The target is a ferredoxin from Hyphomonadaceae, or possibly one domain of it, and the binder is a nanobody. The site runs from a helix through a proline-containing loop into a strand, and takes in a second strand and the residues just beyond it.

Target sequence: MAYRIHIHRRSTHWAKPSEGNITLDEVKALALKYPYLDFVEREERVGIGQCCGGKVCWTDDNILMGFQFAEGQLTADYVDDETVCRALYLAGLLKAKVQGDEGEFYRAGADGVEHYKS

Starting nanobody: QVQLQESGGGVVGPGGSLRLACAFSGRTSGIRKMAWFRQTPGEERDFVAAIYLSDGFTSYGDFVEGRFTITRDNAKNTVNLQMNFLKPEDTADYYCAAFKLLSGGYLAEYWGQGTQVTVSS

Predicted starting complex, target first:
């Protein structure tokens, strides 16, 4: 599978949801506030419960390049410098962190995007 | 391919109320989000309110402070903005916008021509 990045409020993106969640309502409100963002609903059904997911997307880009909301986190499957910048932008608005699949955290540095281990 | 028409603007005294309507027509299938923005000459557009048509979830600009309510009428293909306790600083052109998902996964935006709201001091 491709390398992914995650926007979350936990110690690590694989920590239990009880450590902290971004809520669906927060994501939808954010996407409504900014005309260049949208939240496009997609069904994600697991087990017996109904669980509606969706993607946070930029309106001038394909929704496949968006951030999938699930389990209190946002995740991008395609990662390049632009995607990381977008993740950092969203994380700032959500008071959250950006972390890659290898455990590294991202932040804005003096000369662009940096990453680090906690 | 989507047409938007605002109505309901006008002149009102401070503390008054107005109800704006936005009628949308044409190829409206796929519209997911409707919004109101406002603009005064020489300034950037300010977000006023938005609503998702599917479930009615709403969000408002900070300056609204509970004074405005956005609602939808899916049967009439309209979105309304009830504006109460109007202040002179609410004077602006009010624009309706629609956001539609196109085939291929791209989003399109459509804008109305605006309706003027004037709150006389």
């Amino acid at each position: 599978m491709a390398y992914r990045i995650h926007i979350h409020r936990r110690s690590t993106h694989w920590a239990k949801p009880s450590e902290g969640n971004i809520t669906l309502d927060e994501v939808k409100a954010l996407a409504l506030k900014y005309p260049y963002l949208d939240f496009v609903e997609r069904e994600e059904r697991v087990g017996i419960g109904q669980c509606c997911g969706g993607k946070v997307c930029w309106t001038d880009d394909n929704i496949l390049m968006g951030f999938q909301f699930a389990e209190g986190q946002l995740t991008a499957d395609y990662v390049d410098d632009e995607t990381v910048c977008r993740a950092l932008y969203l994380a700032g608005l959500l008071k959250a962190k950006v972390q890659g699949d290898e455990g590294e955290f991202y932040r804005a540095g003096a000369d662009g995007v940096e990453h680090y281990k906690s | 391919q989507v047409q938007l028409q605002e109505s309901g603007g006008g002149v009102v005294g401070p503390g008054g109320s107005l109800r704006l309507a936005c009628a949308f027509s044409g190829r409206t299938s796929g519209i997911r989000k409707m919004a109101w923005f406002r603009q005064t000459p020489g300034e950037e557009r300010d977000f006023v309110a938005a609503i998702y048509l599917s479930d009615g979830f709403t969000s408002y600009g900070d300056f609204v402070e509970g004074r405005f309510t956005i609602t939808r009428d899916n049967a009439k293909n309209t979105v309304n903005l009830q504006m109460n306790f109007l202040k002179p600083e609410d004077t602006a052109d009010y624009y309706c916008a629609a956001f539609k998902l196109l085939s291929g996964g791209y989003l399109a935006e459509y804008w109305g021509q605006g309706t003027q709201v004037t709150v006389s001091s």

All structures and binding effects described here are computed, not measured in a laboratory. Residues are numbered sequentially along each chain, without an antibody numbering scheme. Each variant is made from, and compared with, the best design so far, called the template.

## Variant 1: position 55

With D to P at position 55, predicted binding is diminished. In CDR2, D55 forms a salt bridge with target K28, although it also lies near the like-charged target E41. Proline cannot be placed reliably, but it removes the charge and restricts the backbone, and either could explain the loss.

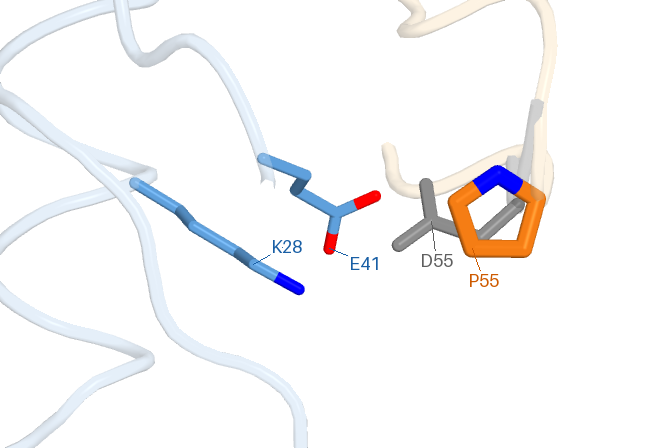
D to P at position 55, with the old side chain gray, the new one orange, and target K28 and E41 blue. These views use one predicted model apiece and draw its polar contacts as dashes; the text follows the consensus of the predictions, so the two can differ.

## Variant 2: position 107

With L to W at position 107, modelled binding goes up sharply. The CDR3 leucine rests against target V40 and T59. Tryptophan spreads across target D38, C57, T59 and I63 and hydrogen-bonds to D38, so its broad ring and NH donor seem to suit this partly polar patch. This variant becomes the template.

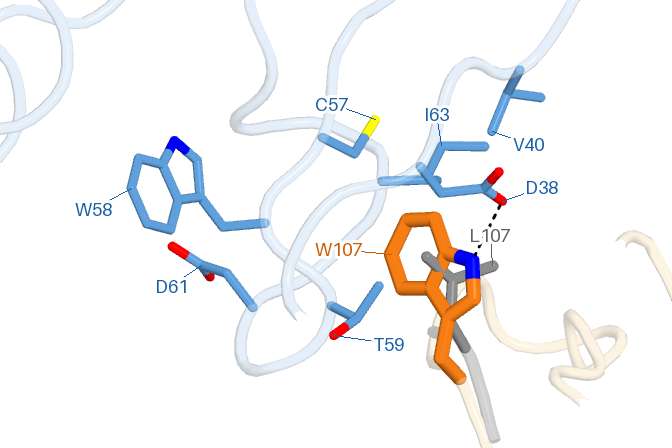
L to W at position 107, among target D38, V40, C57, T59 and I63.

## Variant 3: position 52

For Y to L at position 52, the computed verdict is a large loss. The CDR2 tyrosine touches target L32 and hydrogen-bonds to target D38 and the F39 backbone. Leucine's placement is uncertain, but it lacks the hydroxyl for these bonds, which this template appears to need.

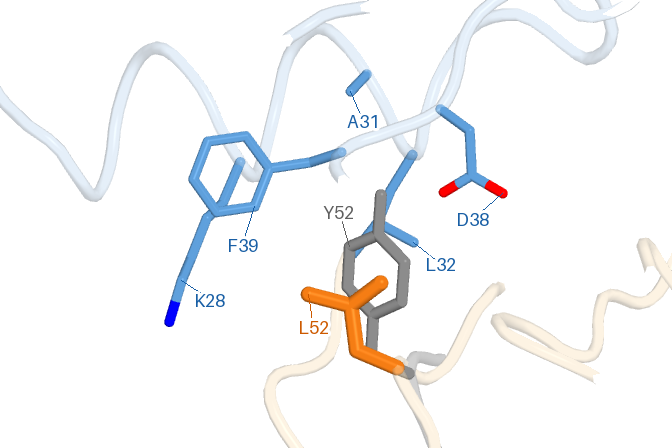
Y to L at position 52, beside target L32, D38 and F39.

## Variant 4: position 105

The variant with G to E at position 105 should bind about as well as the template, by prediction. The CDR3 glycine makes backbone hydrogen bonds to target N62 and I63. Glutamate only grazes target D61, and binder G104 and Y106 lose contacts too. These losses leave the neutral result unexplained, and the template keeps glycine.

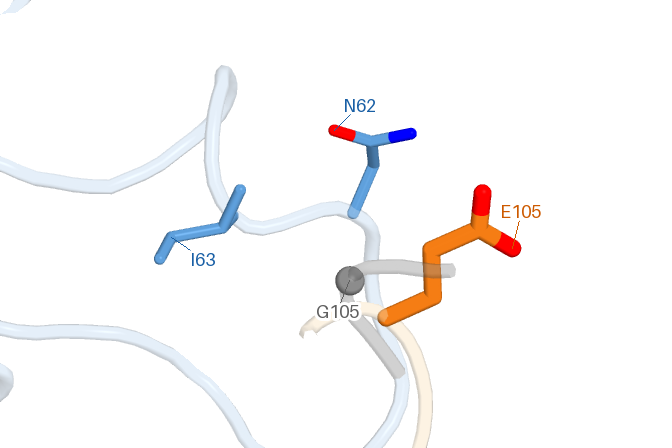
G to E at position 105, near target N62 and I63.

## Variant 5: position 55

Replacing D with E at position 55 greatly diminishes predicted binding. Glutamate keeps the charge that pairs with target K28, but has no dependable modelled position. Its extra length may spoil that salt bridge or bring it nearer target E41. Charge alone appears insufficient, and D55 stays.

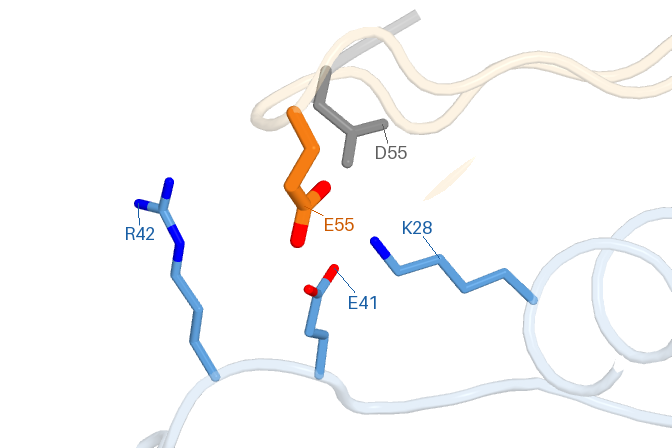
D to E at position 55, with target K28, E41 and R42.

## Variant 6: position 99

Expected binding goes down steeply with F to D at position 99. The CDR3 phenylalanine lies against target P35, a common pairing of aromatic ring and proline. The new arrangement is unresolved, but a small charged group is probably a poor partner for this nonpolar spot.

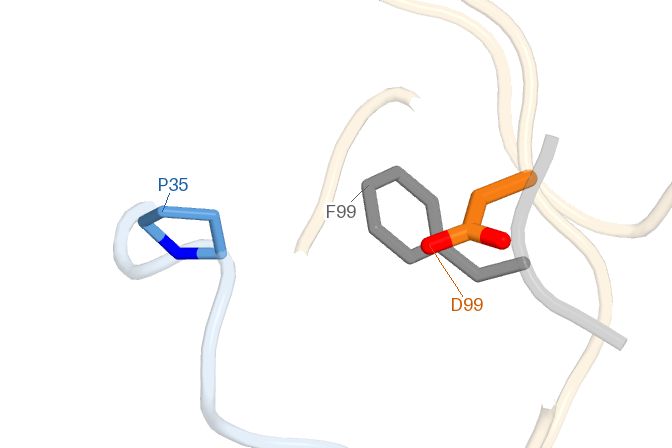
F to D at position 99, next to target P35.

## Variant 7: position 32

For R to Y at position 32, the prediction is a heavy loss. The CDR1 arginine forms a salt bridge with target D38, leans on V40 and hydrogen-bonds to the F39 backbone. Tyrosine cannot be positioned with confidence; its rigid, neutral ring may fit this strand badly.

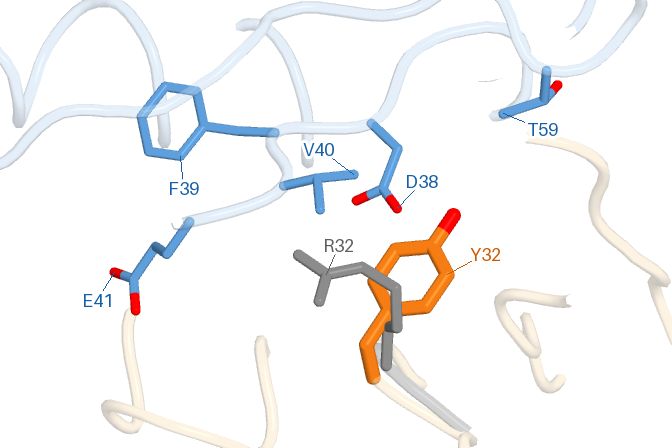
R to Y at position 32, overlaid on the template's pose, with target D38, F39 and V40.

## Variant 8: position 57

The variant with F to V at position 57 is expected to bind far less tightly than the template. The CDR2 ring covers D25, K28, A29 and L32 on the target helix. Valine's contacts are uncertain, but it is probably too short to span that face.

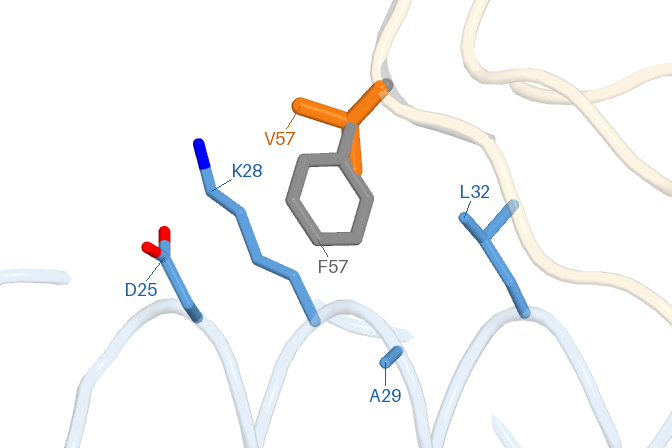
F to V at position 57, facing target D25, K28, A29 and L32.

## Variant 9: positions 50 and 107

With A to D at position 50 and W to Y at position 107, predicted binding is much diminished. Neither new residue is reliably located. Aspartate puts a charge where the CDR2 alanine meets hydrophobic target L32, while tyrosine offers less surface to the patch around target C57 and T59. Either or both could be responsible.

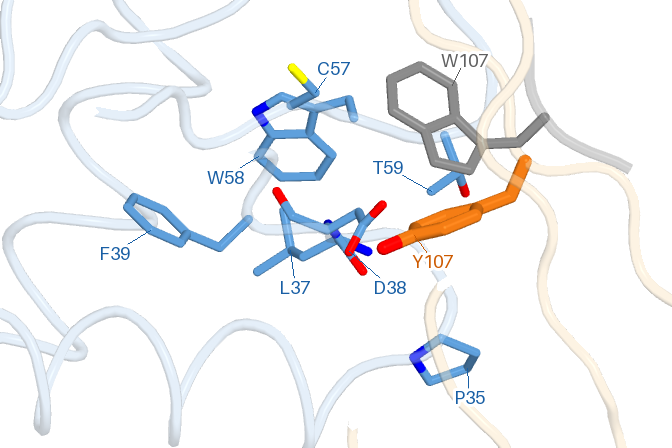
W to Y at position 107, overlaid on the template's pose, with target D38, C57 and T59.

## Variant 10: position 32

Modelled binding drops sharply with R to Q at position 32. Glutamine only brushes target D38 and V40, giving up arginine's salt bridge and its bond to the target backbone. Binder Y52 also loses its hydrogen bond to D38, which suggests a disrupted polar network with little to compensate.

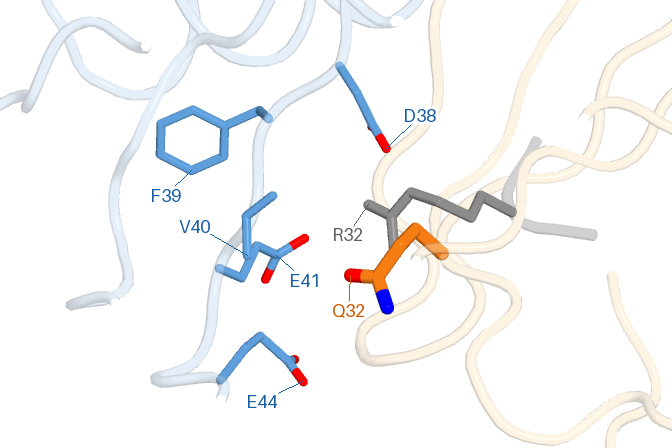
R to Q at position 32, beside target D38, F39 and V40.

## Variant 11: positions 32 and 109

For R to T at position 32 with E to Q at position 109, the computed verdict is a gain. Threonine trades the salt bridge for a hydrogen bond to target D38. In CDR3, E109 has no lasting contact, whereas glutamine's amide can donate a hydrogen bond and reaches the backbone of target P35.

Nearby, binder K33 settles against target D38 and binder W107 against target V40, while Y52 lets go of D38. Neither replacement is tested alone, so the credit cannot be divided. Both enter the template.

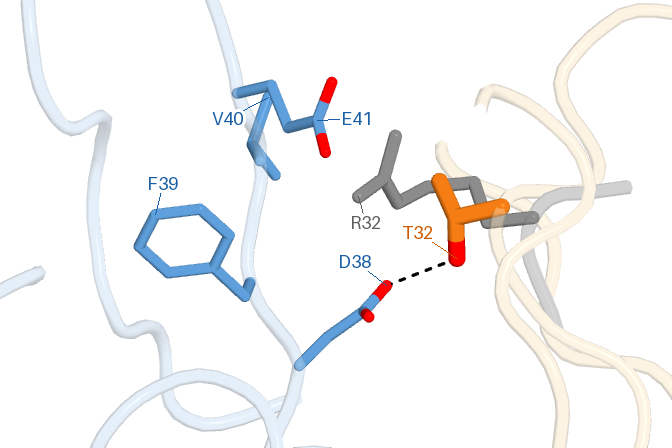
R to T at position 32, beside target D38, F39 and V40.

## Variant 12: positions 57 and 106

The variant with F to I at position 57 and Y to R at position 106 is predicted to bind far less tightly. Isoleucine retains only K28 of the ring's partners on the target helix. Arginine skims target D60, D61 and N62, where tyrosine sits firmly against the latter two. Reduced packing at either site could account for the loss.

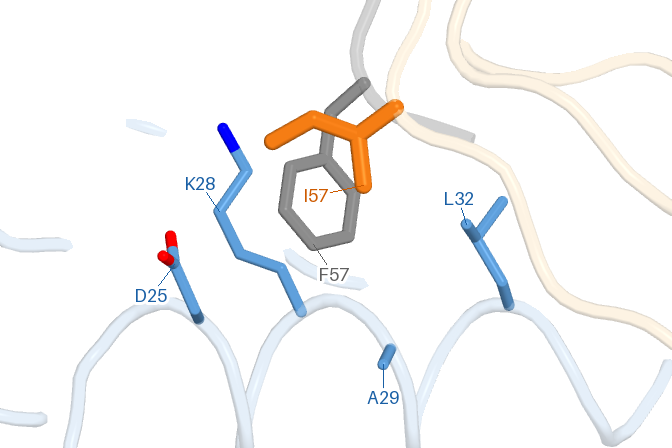
F to I at position 57, facing target D25, K28, A29 and L32.

## Variant 13: position 52

With Y to N at position 52, expected binding is diminished. Tyrosine now lies against target K28, L32 and F39 and still bonds to the F39 backbone. Asparagine hardly reaches L32 and F39, and is probably too small and polar to fill the space.

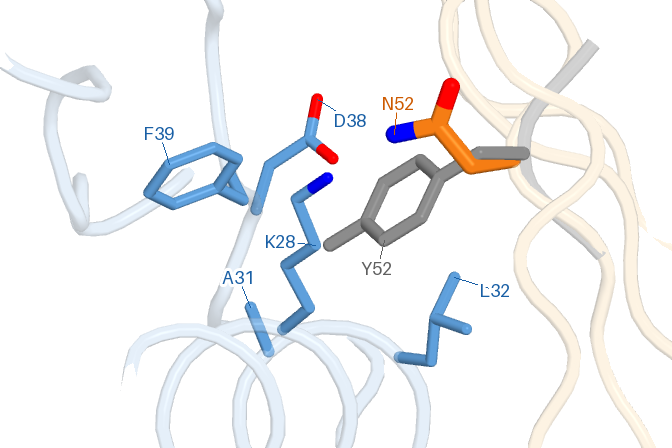
Y to N at position 52, among target K28, L32 and F39.

## Variant 14: position 52

With Y to L at position 52, predicted binding goes up. Leucine gives up the backbone hydrogen bond but keeps the packing against target K28, L32 and F39, and it joins the template.

The same replacement is a large predicted loss in variant 3. A plausible difference is that, with T32 and Q109 present, tyrosine no longer bonds to target D38, leaving a mostly hydrophobic role that leucine can fill.

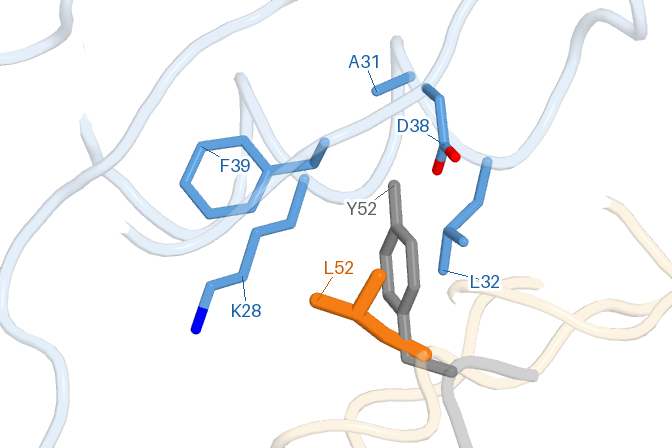
Y to L at position 52, among target K28, L32 and F39.

## Variant 15: positions 99 and 105

For F to L at position 99 with G to N at position 105, the modelled verdict is a loss. Leucine leaves target P35 for D38 and T59. Asparagine keeps the backbone bond to target I63 and adds packing there, but binder G104 loses its bond to target N62. Uncovering P35 may matter, though the two effects cannot be separated.

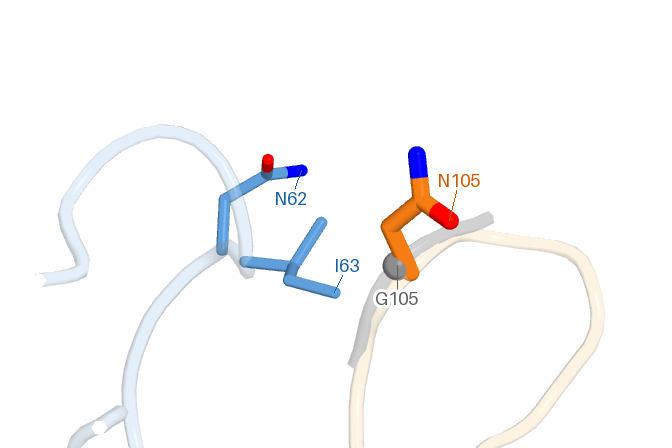
G to N at position 105, near target N62 and I63.

## Variant 16: position 51

The variant with I to T at position 51 is expected to bind about as well as the template. Both residues make only glancing contact with target L32, so this CDR2 side chain probably contributes little. Isoleucine stays.

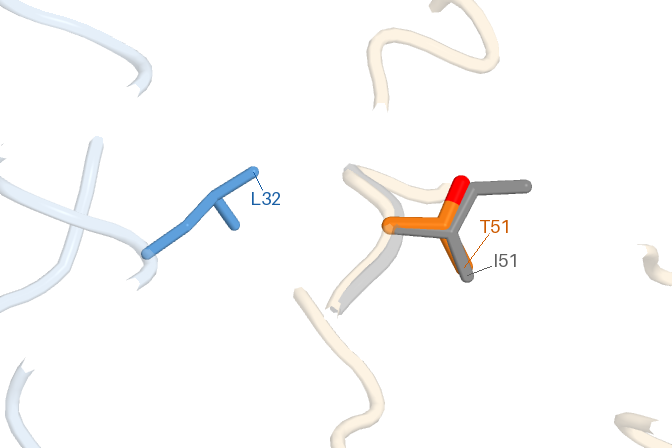
I to T at position 51, near target L32.

## The resulting design

The best design is variant 14, which carries T32, L52, W107 and Q109 and is predicted to bind far better than the starting nanobody, with a confidently modelled interface.

Final sequence: QVQLQESGGGVVGPGGSLRLACAFSGRTSGITKMAWFRQTPGEERDFVAAILLSDGFTSYGDFVEGRFTITRDNAKNTVNLQMNFLKPEDTADYYCAAFKLLSGGYWAQYWGQGTQVTVSS

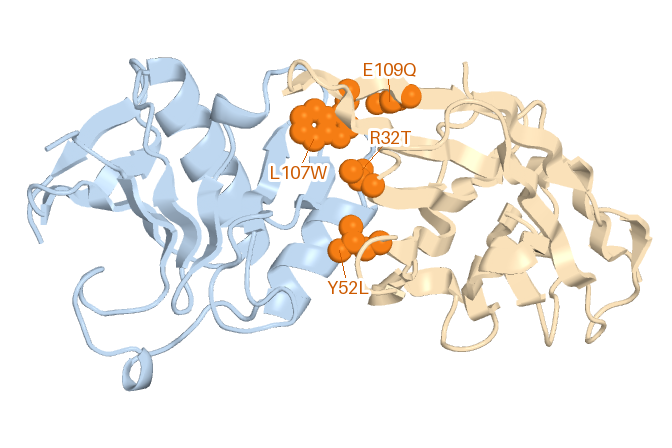
The final complex, with the target pale blue, the binder pale orange and side chains that differ from the start as orange spheres.

Against the target helix, the predictions favor nonpolar cover around L32: an aromatic ring at binder position 57, alanine at 50 and a sizeable hydrophobic residue at 52. At the edge, they favor aspartate at 55 to pair with target K28. Target P35 is met by binder F37 and F99, with Q109 bonding to its backbone, while binder K33 bonds to the target backbone nearby.

Over the strands, the clearest predicted gain comes from tryptophan at 107, which combines broad packing with a hydrogen bond to target D38. Binder position 32 does best when it also bonds to D38, as arginine or as threonine accompanied by Q109. Leucine at 52 is favored only in the latter setting.

The predictions argue against smaller aliphatic residues at 57, aspartate at 99, proline or glutamate at 55, asparagine at 52, and tyrosine or glutamine at 32.